The starting design is a 90-residue minibinder set against a GNAT family acetyltransferase from Alphaproteobacteria.

Target sequence: MHLVHPSAAMLPSFIDALEKGWSPRNVDSERARLATLARIEAGREAFLAEFVDGATDGPPIELPDGRTVPRLPDLVRWMWDGEFCGVINLRWQEGTDALPPHTLGHVGYAVVPWKRGRGYASAALRGILPLARSVGLRRIELTTTADNVASIRTILNAGGRHVRDMTDVVHHAPDEIVGLYEIEL

Starting binder: MSEREEKIEKAFKKLLEKLNEKEYESNEEFFSSFSEEEIEIMREFAEENKEVVEEKEKELEELGLPEDHRRRSGLSAAYKRWKKLKEEER

Predicted structure:
Amino acid sequence: MHLVHPSAAMLPSFIDALEKGWSPRNVDSERARLATLARIEAGREAFLAEFVDGATDGPPIELPDGRTVPRLPDLVRWMWDGEFCGVINLRWQEGTDALPPHTLGHVGYAVVPWKRGRGYASAALRGILPLARSVGLRRIELTTTADNVASIRTILNAGGRHVRDMTDVVHHAPDEIVGLYEIEL
Amino acid sequence: MSEREEKIEKAFKKLLEKLNEKEYESNEEFFSSFSEEEIEIMREFAEENKEVVEEKEKELEELGLPEDHRRRSGLSAAYKRWKKLKEEER
Repeated sequence: MHLVHPSAAMLPSFIDALEKGWSPRNVDSERARLATLARIEAGREAFLAEFVDGATDGPPIELPDGRTVPRLPDLVRWMWDGEFCGVINLRWQEGTDALPPHTLGHVGYAVVPWKRGRGYASAALRGILPLARSVGLRRIELTTTADNVASIRTILNAGGRHVRDMTDVVHHAPDEIVGLYEIEL
Repeated sequence: MSEREEKIEKAFKKLLEKLNEKEYESNEEFFSSFSEEEIEIMREFAEENKEVVEEKEKELEELGLPEDHRRRSGLSAAYKRWKKLKEEER
């Protein structure tokens, strides 16, 4: 399994995963899945052209509470083993390791259900660390709940450590303890 | 909902709110602002739900996570299950 840039040659496998019910987001996943399919239907070349490392020129991000916030610089990689395996993204603020309060972590990832349990998330997380260094980060933050043991294993296997507990009052889970993890780069 | 159930919810909501107030050096510091009644209610709740609490604590211990995180996560898992069951009764 390797990290690759999104490309036209790989797009059919990415579409197949979406059609089978995989979503690029772990939150509001069905909406994100359908929106991604709609963007591809509107234009494949335009969709792929949006994957520009560090770009911030998209529309503002709308939070679940109705507020809008500026886009952070980000980058996207696809997990690939001969077919689409999942997505990993990195987001950051220029010149700091800090994140705005509405952003719960530097990294998000989603492996397709039929390729889980193969260590792909951990390998992808380790693979994004050089990119995180290249944009000036000295550490990255990740968050997950205590119920998400697979995500905890992924983070620990990539060299992360638990830092503290918190709650997610911004997005959707004020009644759940969220663990904050860090990987030093 | 009974008076006891309201006290359980209030104690756990306070617990969750305190997690975002600051980083605490120990569980002793974390619980220092809770009343004796609040502590006793949470202790009784944990004993009544010890299977859920201990299962979560063991799962996180096998991952090597810190004791304070395991303890709070065990309580949270039991509370989350308890809330779900109460909602289904309505």

On binder helix 1, L16 and L19 rest against the target stretches D165–T167 and D175–I177, while N20 hydrogen-bonds to T167. Binder E59, L63 and L65 cover the target helix spanning V149–L156. Binder H69 hydrogen-bonds to target H162 and D165, and K56, R72, K80 and K83 form salt bridges with acidic target residues.

All structures and effects here come from computation, not experiment. Each candidate makes substitutions in the working design, the best binder so far, and is compared with it.

## Candidate 1

Problem: Estimate whether N20D, V53I, G74A and R90K together improve, impair or maintain binding.

Solution: They likely impair it severely, and no reliable complex emerges. Only N20 has target contacts to lose, its hydrogen bonds to T167. Aspartate lacks asparagine's amide donor, a plausible but unisolated cause.

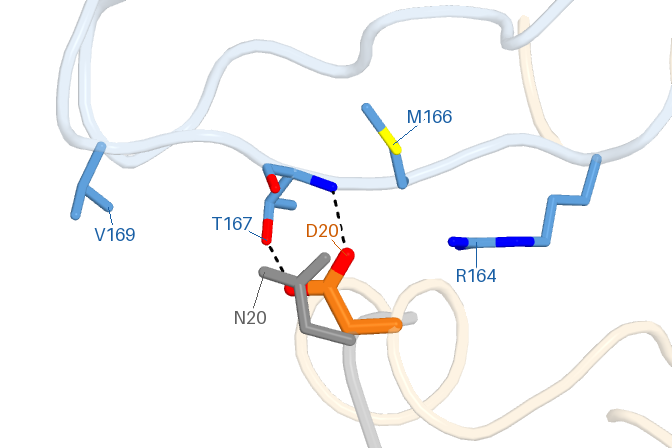
N20D near target M166 and T167, with the old side chain gray, the new one orange and target residues blue. In every panel, a dashed line is a polar contact in that particular model; the description keeps to bonds found in a majority of the models.

## Candidate 2

Problem: If you tried N20E, K56H, E59L and S76V, what outcome would you anticipate?

Solution: A steep predicted decline, with no dependable placement. The substitutions disturb N20's bonds to target T167, K56's bonds to A146 and D147, E59's contact with V149 and S76's with I177. Any could be responsible.

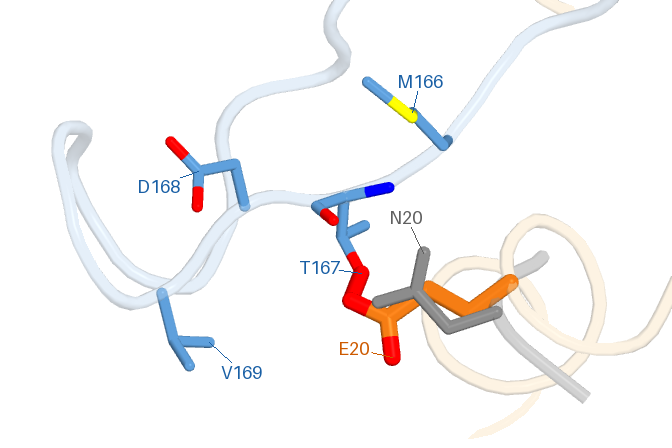
N20E near target T167 and D168.

## Candidate 3

Problem: Is L65Y bad news for binding?

Solution: Yes, predicted binding suffers badly, and the binder's position becomes uncertain. L65 nestles against target I152 and L156. Tyrosine's larger, polar-tipped ring probably fits poorly in this hydrophobic spot.

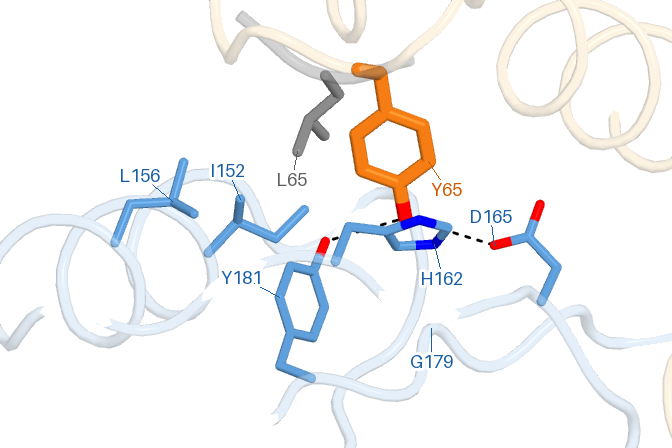
L65Y near target I152, L156 and H162.

## Candidate 4

Problem: Is L63F tolerated without loss of affinity?

Solution: Yes, predicted affinity is about unchanged, so the working design stays. Phenylalanine keeps leucine's contacts with target I152 and R153 and adds V149 and L156. There seems to be room for a ring, but touching more residues earns nothing here.

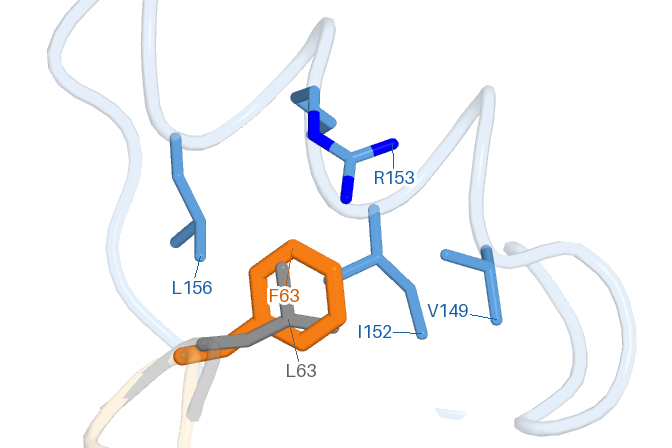
L63F beside target V149, I152, R153 and L156.

## Candidate 5

Problem: Can the L19F, E59M variant out-bind the working design?

Solution: No, it is predicted to fall far short, with no trustworthy binding arrangement. L19 sits among target D165, M166 and I177, where a rigid ring may be too bulky. E59M also alters a contact with V149, so blame is uncertain.

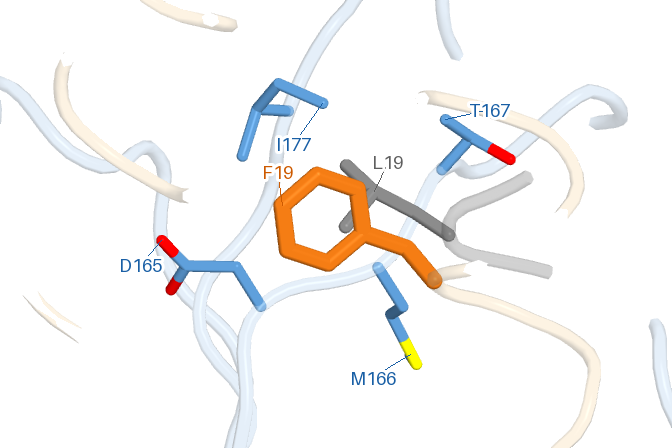
L19F near target D165, M166 and I177.

## Candidate 6

Problem: Estimate whether L16R with E23Q improves, impairs or maintains binding.

Solution: The pair likely impairs it. R16 preserves leucine's contacts with target T167 and D175, adding a salt bridge to D175 and a hydrogen bond to P174's backbone. Q23 bonds to the backbone of V163, which glutamate only grazes, and touches R164. These gains do not explain the decline, though shedding water from polar groups can cost more than new bonds repay.

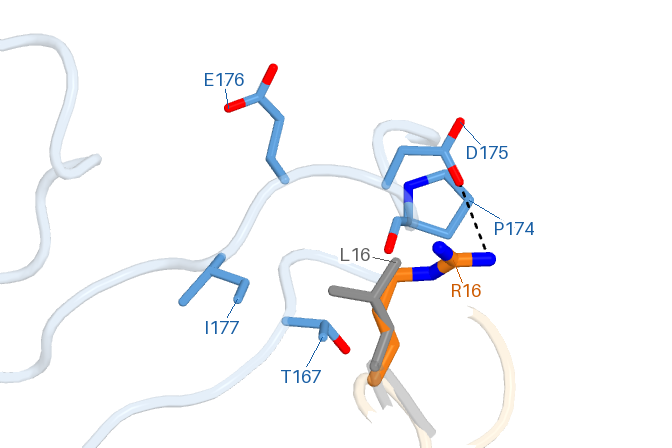
L16R near target T167, P174 and D175.

## Candidate 7

Problem: What would you anticipate from E23P, R71V, R72L and S73G together?

Solution: A predicted improvement, and all four enter the working design. L72 trades arginine's salt bridge with target D165 for packing against D165 and I177, so that bridge appears dispensable. P23 and V71 make no lasting target contact, and G73 only brushes A146 and D147. Binder L15 reaches I177, and K56 shifts its backbone bond from A146 to D147. No single substitution can claim the gain.

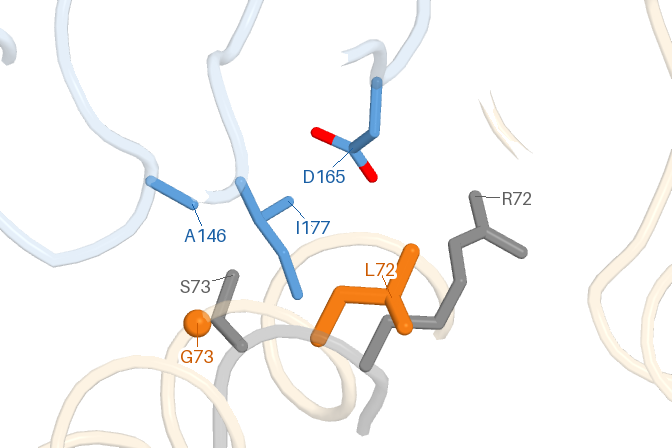
R72L and S73G near target A146, D165 and I177.

## Candidate 8

Problem: Do E9R and F30L spell trouble for binding?

Solution: No, predicted binding rises, and both are kept. Neither position steadily touches the target, before or after. Binder S76 gains a hydrogen bond to target D147, while L15 loses its packing against I177. The effect may be indirect, through helix packing or overall charge.

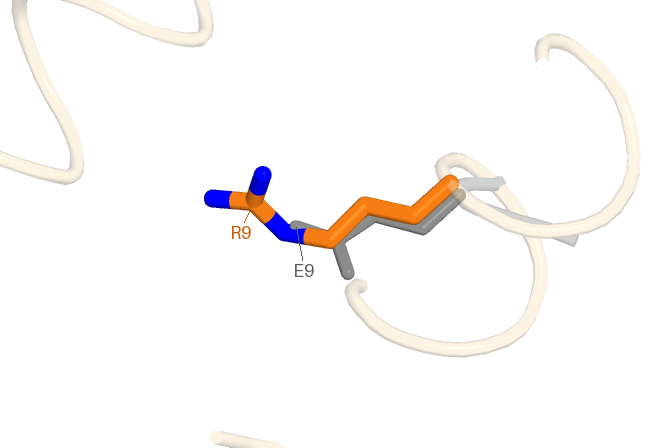
E9R, with no target residue close enough to draw.

## Candidate 9

Problem: Are L15I, L19R, Y24A and L72F tolerated without loss of affinity?

Solution: No, much predicted affinity is lost. R19 forms a salt bridge with target D165 but gives up leucine's packing on D165, M166 and I177. F72 contacts I177 instead of D165, I15 merely skims I177, and A24 loses a faint touch on D165. Binder S76 also leaves D147 and I177. Despite new contacts at T167 and A146, the lost packing plausibly dominates.

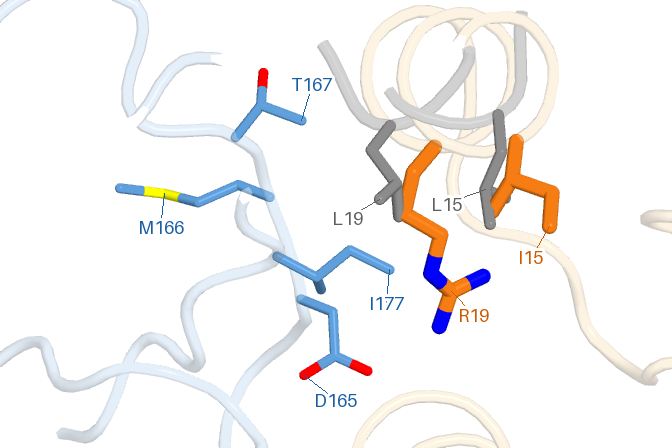
L19R and L15I near target D165, M166 and I177.

## Candidate 10

Problem: Can the E6K, R81K variant out-bind the working design?

Solution: No, it is predicted to roughly tie, and neither substitution is kept. Both positions lack steady target contacts in either form. Adding positive charge away from the interface is apparently no general recipe for improvement.

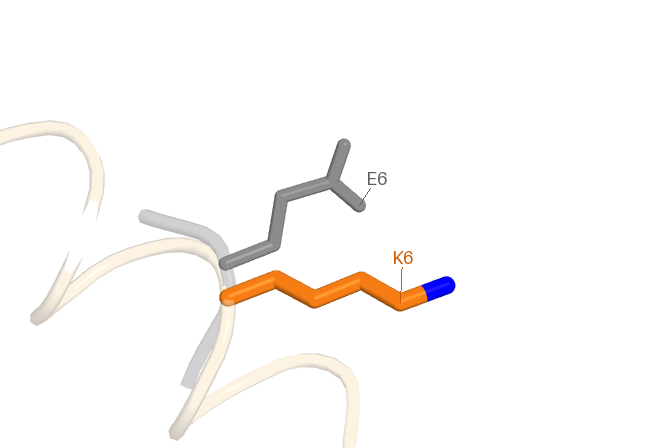
E6K, with no target residue within drawing range.

## Candidate 11

Problem: Estimate whether H69V improves, impairs or maintains binding.

Solution: It likely improves binding and joins the working design. Histidine touches target A146, H162 and D165, hydrogen-bonding to the latter two, whereas valine only rests against H162. Meanwhile binder L16 and L19 gain packing on T167, and N20 gains a hydrogen bond to it. The smaller, nonpolar side chain may let helix 1 settle more closely.

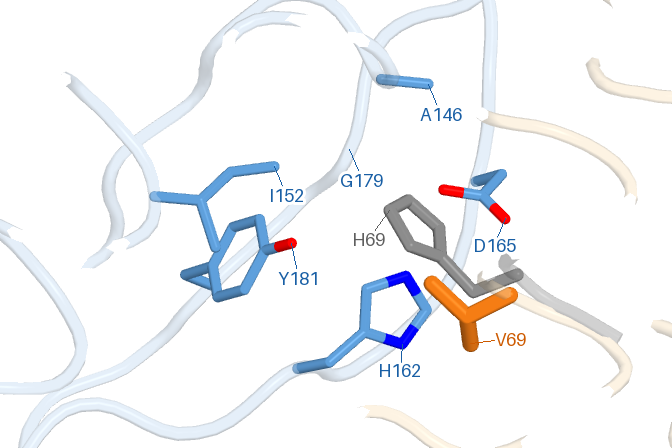
H69V near target A146, H162 and D165.

## Candidate 12

Problem: If you tried L19F with S76D, what would you expect?

Solution: A large predicted decline, leaving no credible complex. L19 now fits against target D165, M166, T167 and I177, which a ring may crowd. S76 touches I177 and hydrogen-bonds to D147, which would probably repel an aspartate. Either substitution could be at fault.

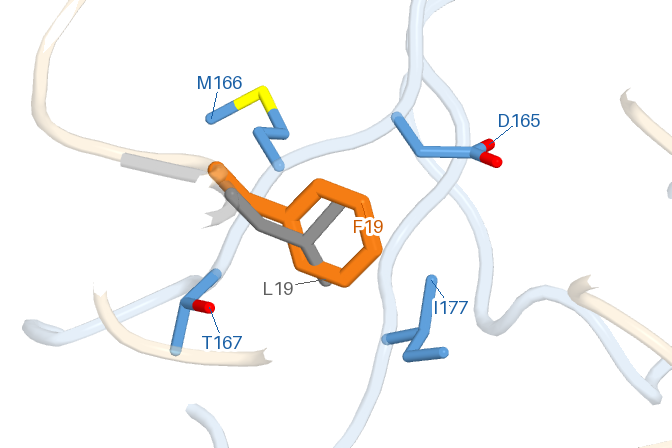
L19F amid target D165, M166, T167 and I177.

## Candidate 13

Problem: Is combining L19F, L63D, L65I and S76I bad news for binding?

Solution: Yes, predicted binding drops sharply, and the binder cannot be placed with confidence. Besides enlarging L19, this puts a charge where L63 meets target I152 and R153, reshapes L65 beside I152, and removes the hydroxyl that S76 offers D147. Their effects cannot be separated.

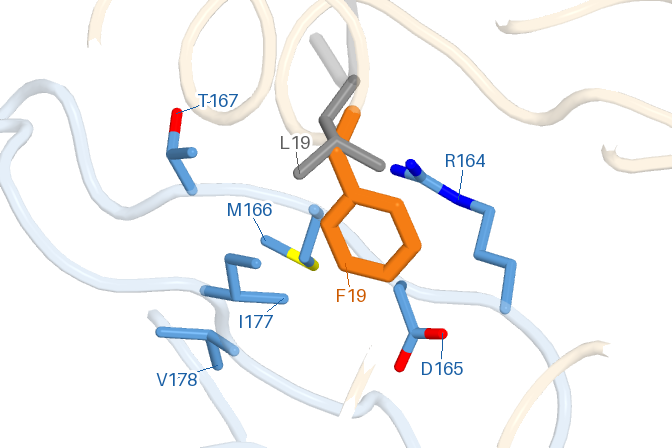
L19F, with the variant overlaid on the earlier design's pose, near target D165, M166 and I177.

## Candidate 14

Problem: Are L16F, L19E, N20A and V69H tolerated without loss of affinity?

Solution: No, predicted affinity falls greatly. F16 holds target D175–I177 but loses T167. E19 abandons leucine's packing and scarcely reaches T167, while A20 bonds to it only through its own backbone. H69 restores the bonds to H162 and D165, and binder L63 and L65 gain contacts, but S76 loses its D147 bond and I177 contact. Helix 1's loosened grip is a plausible cause.

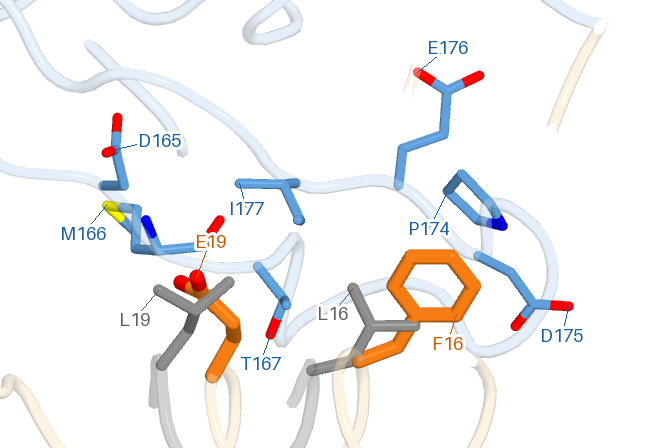
L16F and L19E near target D165, T167 and I177.

## Candidate 15

Problem: Can the Y24W, G73Y variant out-bind the working design?

Solution: No, it is predicted to fall short. W24, like tyrosine, only grazes target D165. Where glycine makes little contact, Y73 presses against A146, D165 and I177 and hydrogen-bonds to D165. Binder L65 and L72 gain packing, but L19 loses T167 and K56 loses D147. The ring may wedge neighboring contacts apart.

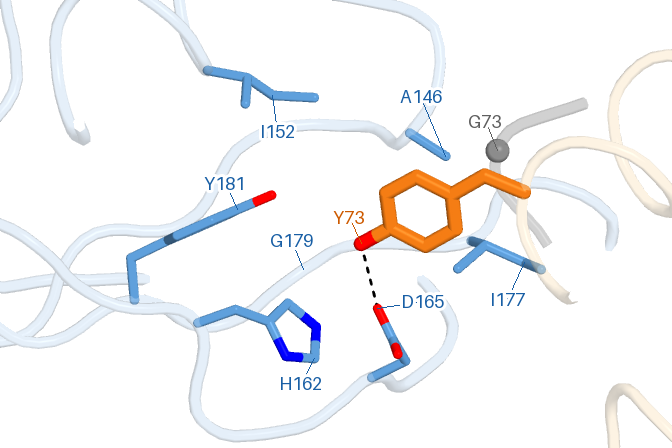
G73Y near target A146, D165 and I177.

## Candidate 16

Problem: Estimate whether L19M, N20F, K56Y and L63F improve, impair or maintain binding.

Solution: They likely impair it severely, and no convincing complex forms. The substitutions remove the amide that N20 offers target T167, replace K56 at D147 and V149, and alter L19's fit. L63F is neutral alone in the starting design, so suspicion falls on the other three.

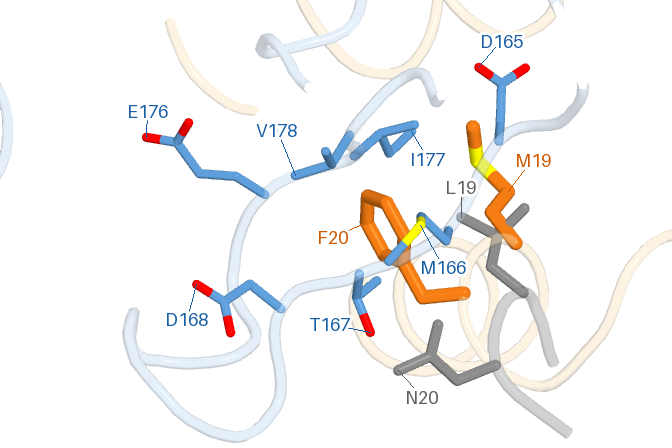
N20F and L19M, with the variant overlaid on the earlier design's pose, near target M166, T167 and I177.

## What the target wants

The best design is candidate 11, carrying E9R, E23P, F30L, H69V, R71V, R72L and S73G. It is predicted to bind far better than the start, with a confidently modelled interface.

Final binder: MSEREEKIRKAFKKLLEKLNEKPYESNEELFSSFSEEEIEIMREFAEENKEVVEEKEKELEELGLPEDVRVLGGLSAAYKRWKKLKEEER

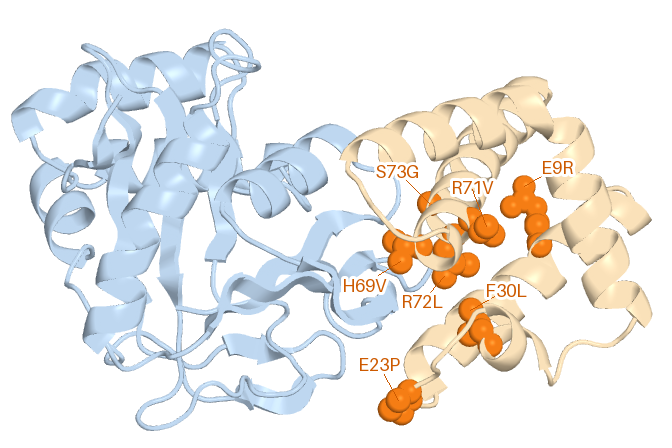
The final complex, with the target pale blue, the binder pale orange and side chains that differ from the start as orange spheres.

The predictions favor leucines at binder positions 16 and 19, covering target D165–T167 and D175–I177, with N20 hydrogen-bonding to T167. Every candidate changing these positions fares worse, though always alongside other substitutions. Against the target helix, they favor leucine at 65 and accept leucine or phenylalanine at 63, with E59 resting on V149.

On helix 4, they prefer valine to histidine at 69, beside target H162. The best design also has nonpolar L72 against D165, tiny G73, and S76 bonding to D147. Lysines meet the acidic loops: K56 at D147's backbone, K80 at D147 and E176, and K83 at D175.

The predictions argue against tyrosine at 65 and, less firmly, against rings or charges at 19, acids at 20 or 76, and bulk at 73. Overall, they favor compact packing that preserves the contacts with T167 and D147 over extra bonds to D165.